The target is a DUF2442 domain-containing protein from Bacillota, and the sequence here may be just one domain of it.

Target sequence: MEGRPITKVEPMENGMLQVTFDTGNFVTVDMKPRFTGFRFGALQHSDIWNSADTDGSFVHWYKSGCPAPVAELAYDEIMKMTLGKSY

Starting antibody Fv: VH: QVQLQESGPGLVKPSETLSLTCTVSGGSVTSRSDFWGWIRQPPGKGLEWIGSIYGGRRTFYNPSLKSRVTISVDTSKNQFSLKMNSMTAADTAVYYCARHSELESQSGSGAYHDAIDYWGQGTLVTVSS VL: QSALTQPPSVSGAPGQRVAISCTGSSANSELIKYVHWYQQLPRTAPKLLIYGNDNRPSGVPDRFSGSQSGTSASLVITGLQPEDEADYFCQSHISYELVGVFGTGTKVTVL

Co-folded model of the target and the binder:
């Protein structure tokens, strides 16, 4: 069975990412601490930051003219960053 | 304690393809925390980043080498590999595999930095003229 | 030419302080914002010495420190020891281009 727990993603000001789940609940993730690294550093550029979308399991960001995402963030990573859930 | 070991031929003929493999232990080549990369160093010279692979599928290449480089993963063997086409004498170098990961700043800023925290021992590749 | 420039060599006597600069061009000011340093002892692989300008991994002596100011980053070795004779490389990346960059390298000689 596929899980598509993410239904909406909204890149907000100051590096805040709002992620809405299939339950209707949402979390807000502060991505600013990761803008200093190679994995997420491109997100400090607003054209890339504002490109955020989701396939239901990942958040993806894109550079203009590139069909492959330049960064991605998985559902389980979002959970670890915001809730610290134990499984 | 991640360990990285390069393997492959030490001698390559001009115009042929270099193929190197890095065997990873103590970590996973598909980890979303890590990039797995190749760096080279011509004898007596500096370090040059070749490229990296992330999550077992996304590749990032040095633009000066991109046209002739492919990095790939074999998840069943926990290995990642470098292919470099059209080798010349200028490609003679020690080739290192490496891991770079998000490392949390110690200063309490909460920032993360990607640095190369593990290097292989290196393997010399000589391109015969 | 490399986007990160280091002096080719520096030297000092045992016990002295040496500093190694890592400088980006004005067009690449992002590169000098957060810099990592690697030590390469003769005929060995490099090893991480400093990350994110001033963070020292476990096992690295506290005589090694890093800083960043304005247009350059700096690695400082205090109390220079004979075993510190090595090549030192700075490293960063260009975030929009997704490109890793090493500095030109500095040989430290202990006199």
């Amino acid at each position: 069975m596929e899980g598509r727990p993410i239904t909406k993603v909204e890149p907000m000001e100051n590096g805040m990412l709002q992620v809405t789940f299939d339950t209707g609940n949402f979390v807000t993730v502060d991505m600013k601490p990761r803008f200093t690294g190679f994995r997420f550093g491109a997100l400090q550029h607003s054209d890339i930051w504002n490109s955020a979308d989701t396939d239901g399991s990942f958040v993806h960001w894109y550079k203009s003219g590139c069909p492959a995402p330049v960064a991605e963030l998985a559902y389980d990573e979002i959970m670890k960053m915001t809730l610290g859930k134990s499984y | 304690q991640v360990q990285l070991q390069e393997s492959g031929p030490g001698l390559v003929k001009p115009s042929e393809t270099l193929s190197l493999t890095c065997t990873v232990s103590g970590g996973s080549v598909t980890s979303r925390s890590d990039f797995w990369g190749w760096i080279r160093q011509p004898p007596g010279k500096g370090l040059e980043w070749i490229g990296s692979i992330y999550g077992g599928r996304r590749t990032f290449y040095n633009p000066s080498l991109k046209s002739r480089v492919t990095i790939s993963v074999d998840t069943s063997k926990n290995q990642f590999s470098l292919k470099m086409n059209s080798m010349t004498a200028a490609d003679t170098a020690v080739y290192y595999c490496a891991r770079h990961s998000e490392l949390e700043s110690q200063s309490g800023s909460g920032a993360y930095h990607d640095a190369i925290d593990y290097w292989g021992q290196g393997t010399l590749v000589t391109v015969s003229s | 030419q490399s986007a990160l420039t280091q002096p080719p060599s520096v030297s000092g006597a045992p016990g002295q302080r040496v500093a190694i600069s890592c400088t980006g061009s004005s067009a690449n000011s992002e590169l000098i914002k957060y810099v990592h340093w690697y030590q390469q002892l003769p005929r060995t692989a490099p090893k991480l010495l400093i990350y994110g300008n001033d963070n020292r991994p476990s096992g690295v002596p506290d005589r090694f420190s890093g800083s960043q100011s304005g247009t350059s980053a700096s690695l400082v070795i205090t109390g220079l020891q004979p075993e510190d004779e090595a090549d030192y490389f700075c490293q960063s990346h260009i975030s929009y281009e997704l490109v890793g960059v090493f500095g030109t390298g500095t040989k430290v000689t202990v006199l």

The site centres on the target's T36–R39 loop, with helical residues P33, R34, Q44, H45 and D47 alongside, and extends to an acidic patch at E72, D76 and E77. Binder residues are marked heavy or light, and unmarked residues are the target's. Numbering is sequential along each chain and follows no antibody scheme. All structures and binding outcomes are computed, not measured.

## Mutant 1

With heavy I116->F, binding is predicted to be stronger than in the starting design, the first baseline. Neither side chain at this CDR-H3 position makes steady contact with the target. Light H93 gains a hydrogen bond to the G37 backbone, while heavy D114 loses its bonds to the F38 and R39 backbone. These contacts do not explain the gain. The change enters the baseline.

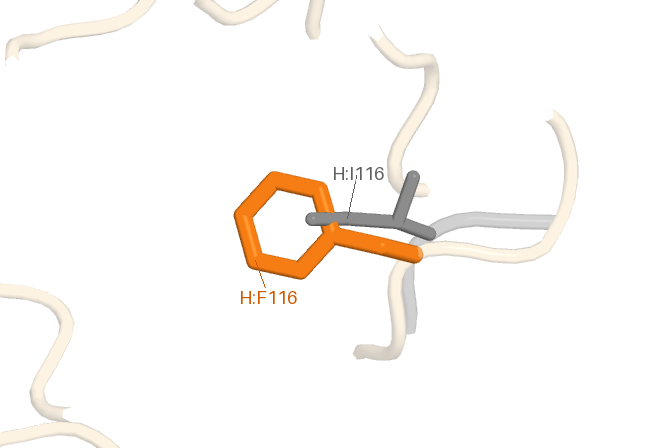
Heavy I116->F, with no target residue near enough to draw; close-ups show old side chains in gray, new ones in orange and target residues in blue. The close-ups each come from a single predicted structure, whose polar contacts are dashed; the discussion ignores those that don't recur across predictions.

## Mutant 2

The heavy R32->Q + heavy A111->Q + light H93->S mutant looks, as modelled, like a far worse binder than the baseline. In CDR-H1, neutral heavy Q32 gives up the salt bridges to D76 and E77. The small light S93 loses hold of G37 and F38, while heavy Q111 settles against T36. Either loss could be responsible.

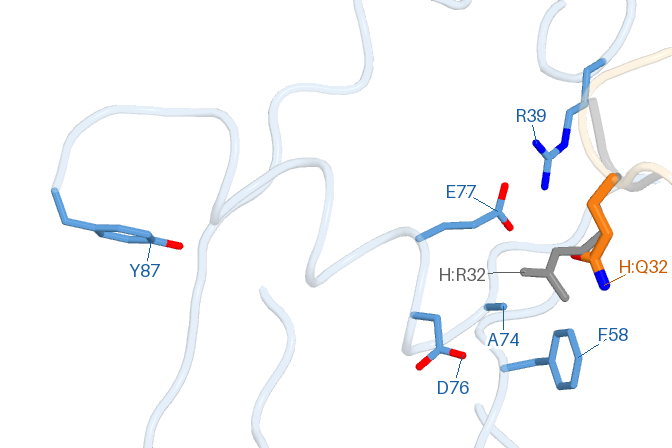
Heavy R32->Q with target R39, A74, D76 and E77.

## Mutant 3

Predicted consequence of heavy G110->R + heavy H113->G + heavy D114->N: greatly weakened binding. Heavy D114 lies against G37 and F38, whereas all the new CDR-H3 residues only graze the target. The pose shifts and heavy R32 loses its E77 salt bridge, suggesting that the altered loop seats the antibody differently.

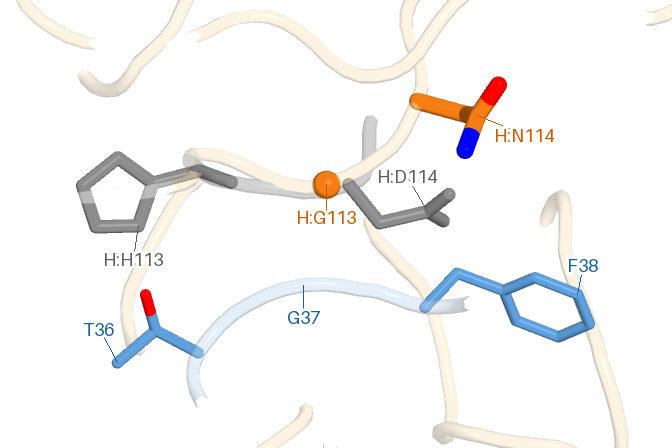
Heavy D114->N + heavy H113->G with target T36, G37 and F38.

## Mutant 4

My read on heavy R32->W + heavy H113->Q + light Y96->V: probably a large loss in predicted affinity. Heavy W32 trades salt bridges for contact with F58. In CDR-L3, light V96 touches F38 but abandons H45, D47, I48 and K63. A new hydrogen bond from heavy Q113 to T36 apparently cannot compensate.

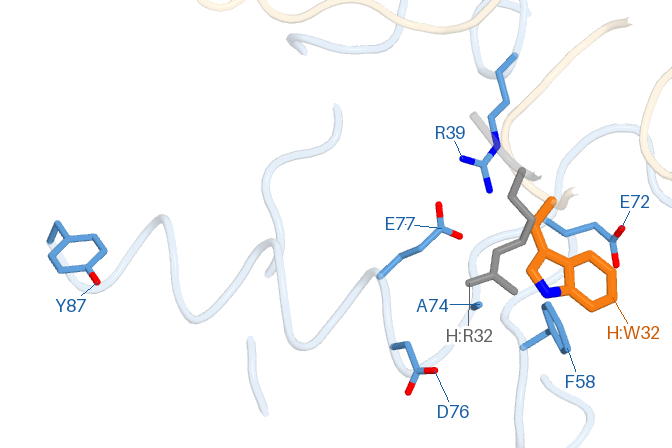
Heavy R32->W with target R39, F58, D76 and E77.

## Mutant 5

In the light E30->P mutant, modelled binding is weaker than in the baseline. The CDR-L1 glutamate only brushes H45, and proline makes no lasting contact. Hydrogen bonds to the G37 and P69 backbone disappear elsewhere, so proline's rigidity may disturb the loops indirectly.

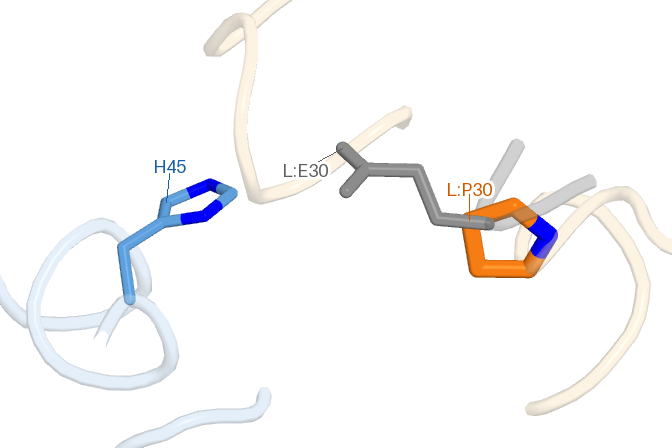
Light E30->P with target H45.

## Mutant 6

Heavy R32->K + heavy F35->Y + heavy G110->F looks like a much poorer binder than the baseline in the prediction. Lysine keeps the charge but loses the D76 and E77 salt bridges, perhaps because they need arginine's broader, forked tip. Heavy Y35 adds a hydrogen bond to R39 and heavy F110 meets T36, but the pose moves and heavy Y112 lets go of P33.

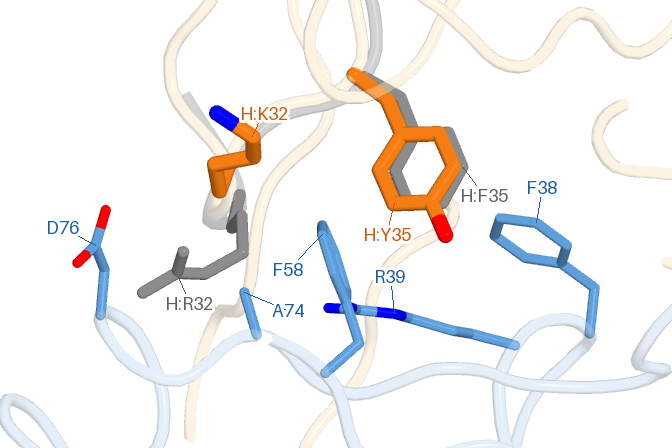
Heavy R32->K + heavy F35->Y with target F38, R39, F58 and D76, the old binder overlaid on the new pose.

## Mutant 7

Expected consequence of light Y96->F: weakened binding. The ring still rests against H45, I48 and K63, and the backbone bond to K63 survives. Only the hydrogen bond to D47 goes, which points to the tyrosine hydroxyl as a useful donor to that carboxylate.

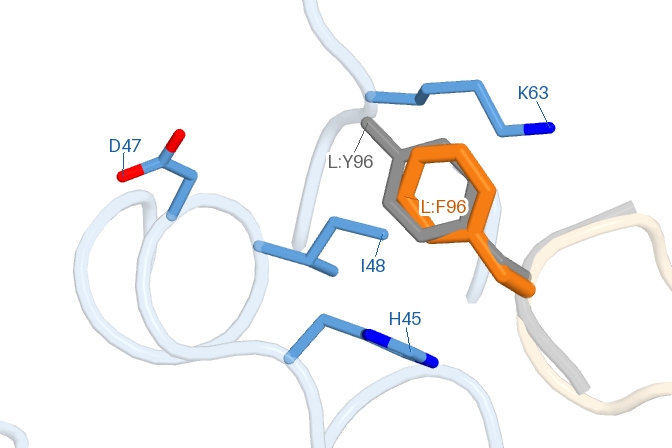
Light Y96->F with target H45, D47, I48 and K63.

## Mutant 8

I read heavy G110->L + light E30->D + light Y96->F as a probable loss in computed affinity. This time light F96 leaves the H45 region for F38. Heavy L110 reaches T36, and light D30 has no stable contact. The pose shifts, parting heavy R32 from E77. The missing hydroxyl, costly by itself, plausibly contributes.

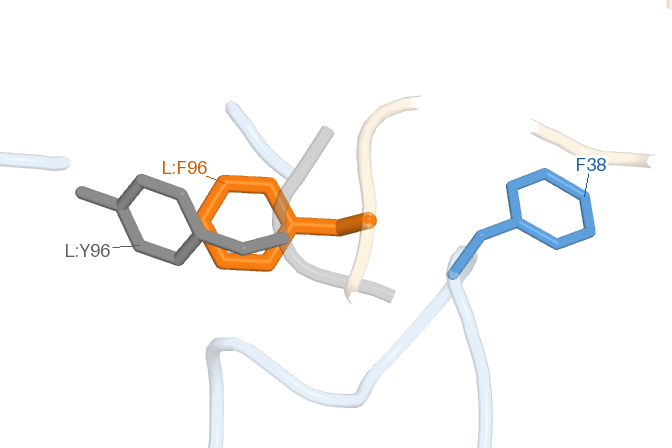
Light Y96->F with target F38, the old binder overlaid on the new pose.

## Mutant 9

With heavy F35->M + heavy F60->D + heavy G110->S, predicted binding is weaker than in the baseline. Heavy M35 retains F38 but loses R39, and heavy D60 in CDR-H2 scarcely reaches F38. Heavy S110, like the glycine, only skims P33. Stripping aromatic rings from around F38 and R39 is a likely cost.

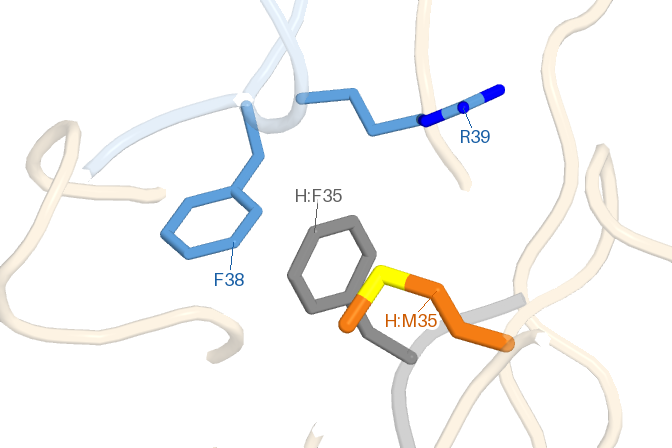
Heavy F35->M with target F38 and R39.

## Mutant 10

The heavy F35->I mutant is modelled as a worse binder than the baseline. Isoleucine still contacts F38 and R39, but salt bridges from heavy R32 to E77 and light E97 to K63 are lost. Its branching near the backbone may subtly alter the fit.

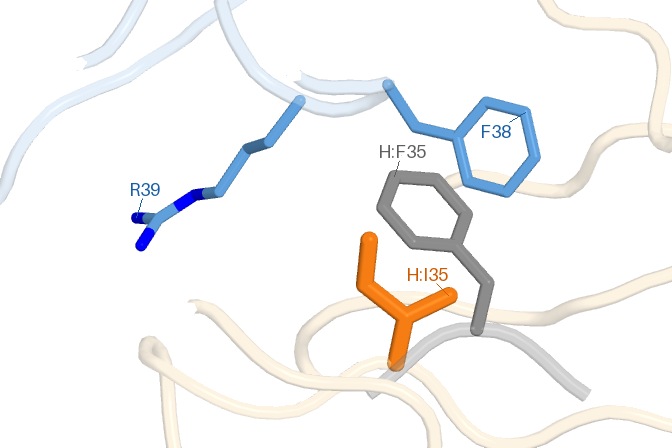
Heavy F35->I with target F38 and R39.

## Mutant 11

Computed consequence of heavy E102->Q: weakened binding. In the baseline, this CDR-H3 glutamate forms a salt bridge with R34, whereas glutamine lies against Y87. The side chains are similar in size, so charge is probably what matters.

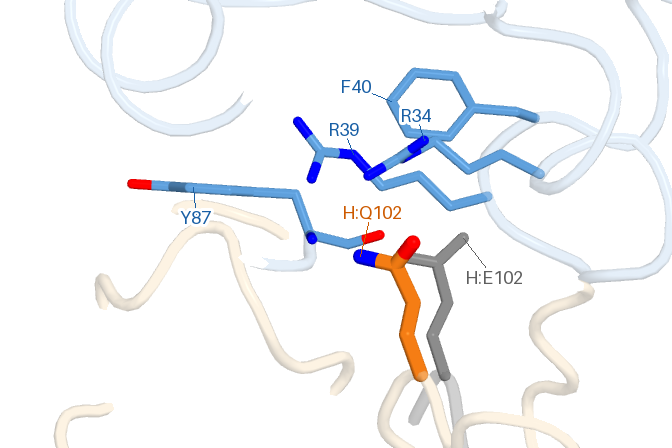
Heavy E102->Q with target R34, R39 and Y87.

## Mutant 12

My read on heavy H100->E + heavy H113->F + light S95->N: probably a gain in predicted affinity. Heavy F113 packs against T36, which histidine hardly reached. Heavy E100 draws back from F38, and light N95 loses hydrogen bonds to Q44 and H45. Elsewhere, heavy D114 regains its bonds to the F38 and R39 backbone. The new packing and bonds may outweigh the losses, though no change is isolated. All three join the baseline.

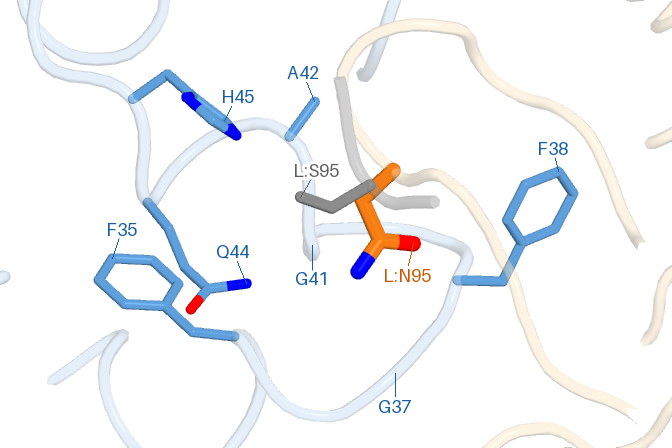
Light S95->N with target G41, Q44 and H45.

## Mutant 13

With heavy A111->L + heavy Y112->I + heavy D114->Y, binding is expected to be weaker than in the baseline. Heavy I112 keeps its backbone bonds but loses packing against P33, which heavy L111 picks up. Heavy Y114 covers G37 through R39 without the aspartate's hydrogen bonds. A compact carboxylate probably suits those backbone amides better.

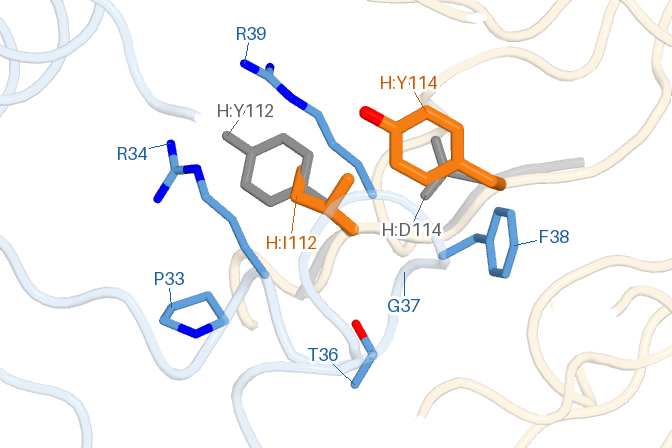
Heavy Y112->I + heavy D114->Y with target P33, R34 and T36–R39.

## Mutant 14

Heavy F35->L looks like neither a better nor a worse binder than the baseline in the prediction. Leucine holds F38 and releases R39, while heavy F60 returns to F38, possibly compensating. The baseline keeps phenylalanine.

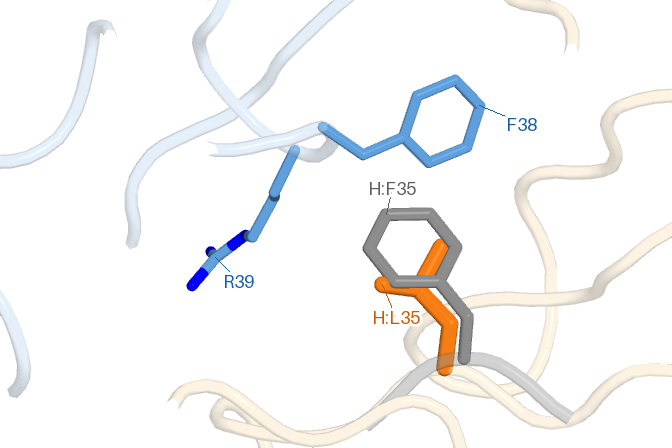
Heavy F35->L with target F38 and R39.

## Mutant 15

Predicted consequence of light G100->L: strengthened binding. Glycine at this CDR-L3 position has no steady contact, whereas leucine reaches F38, and heavy F60 closes on that ring too. The added side chain likely fills spare room beside F38. It is carried forward.

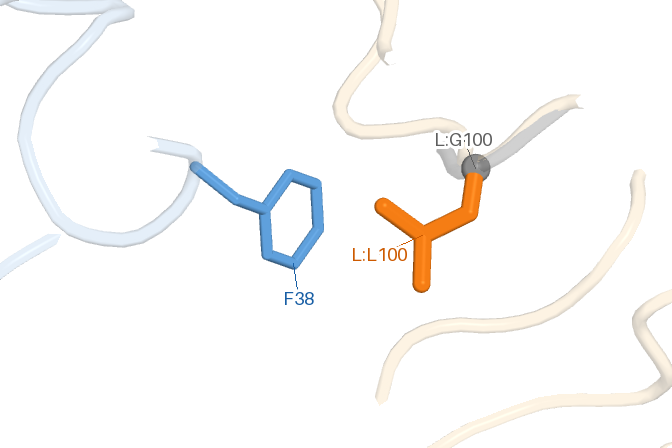
Light G100->L with target F38.

## Mutant 16

I read heavy Y54->R + light N95->S + light L100->E as a probable gain in modelled affinity. In CDR-H2, heavy R54 exchanges a hydrogen bond to R39 for a salt bridge with E72, despite sitting near R39's positive charge. Light S95 restores the bonds to Q44 and H45. Light E100 still lies against F38, suggesting that this contact needs reach more than a wholly nonpolar side chain. The new polar pairings may offset losses such as heavy R32's bridge to E77, but credit cannot be divided. All three changes are kept.

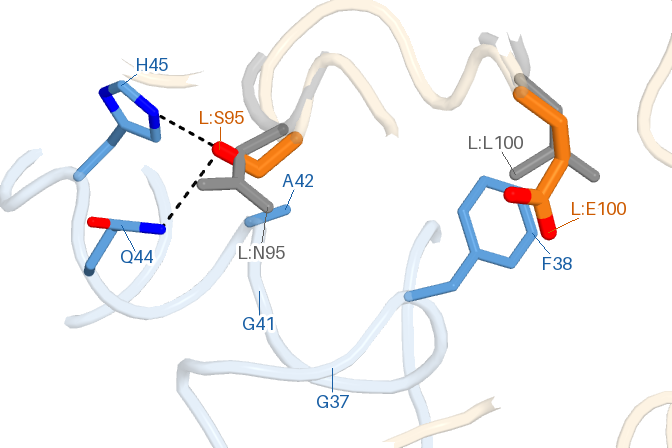
Light N95->S + light L100->E with target F38, G41, Q44 and H45.

## The resulting design

Mutant 16 is the best overall and is predicted to bind far better than the start. It carries heavy Y54->R + heavy H100->E + heavy H113->F + heavy I116->F + light G100->E.

Final sequence: VH: QVQLQESGPGLVKPSETLSLTCTVSGGSVTSRSDFWGWIRQPPGKGLEWIGSIRGGRRTFYNPSLKSRVTISVDTSKNQFSLKMNSMTAADTAVYYCARESELESQSGSGAYFDAFDYWGQGTLVTVSS VL: QSALTQPPSVSGAPGQRVAISCTGSSANSELIKYVHWYQQLPRTAPKLLIYGNDNRPSGVPDRFSGSQSGTSASLVITGLQPEDEADYFCQSHISYELVEVFGTGTKVTVL

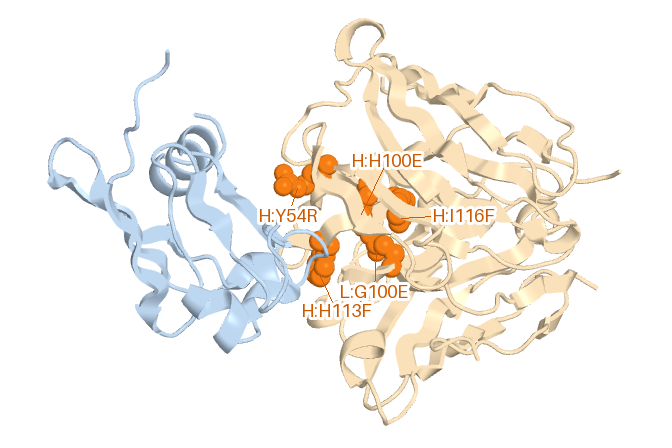
The final complex, with the target pale blue, the binder pale orange and side chains that differ from the start as orange spheres.

The predictions favor enclosing F38, with phenylalanine at heavy 35 and heavy 60, histidine at light 93, and a side chain long enough to reach it from light 100. Leucine is tolerated at heavy 35, while isoleucine fares worse on an earlier baseline. Along the same target loop, they favor heavy D114 for the backbone amides and, less certainly, heavy F113 against T36. Heavy F116 helps without steady contact.

Around that core, they favor matched polar partners: heavy R32 for D76, heavy R54 for E72, heavy E102 for R34, light Y96 for D47, and light S95 for Q44 and H45. Of these, only heavy E102 and light Y96 are supported by single changes, so the clearest things to avoid are neutralizing the former and removing the latter's hydroxyl, along with proline at light 30. Replacing heavy R32 or heavy D114 also looks risky, although that evidence comes only from combined changes.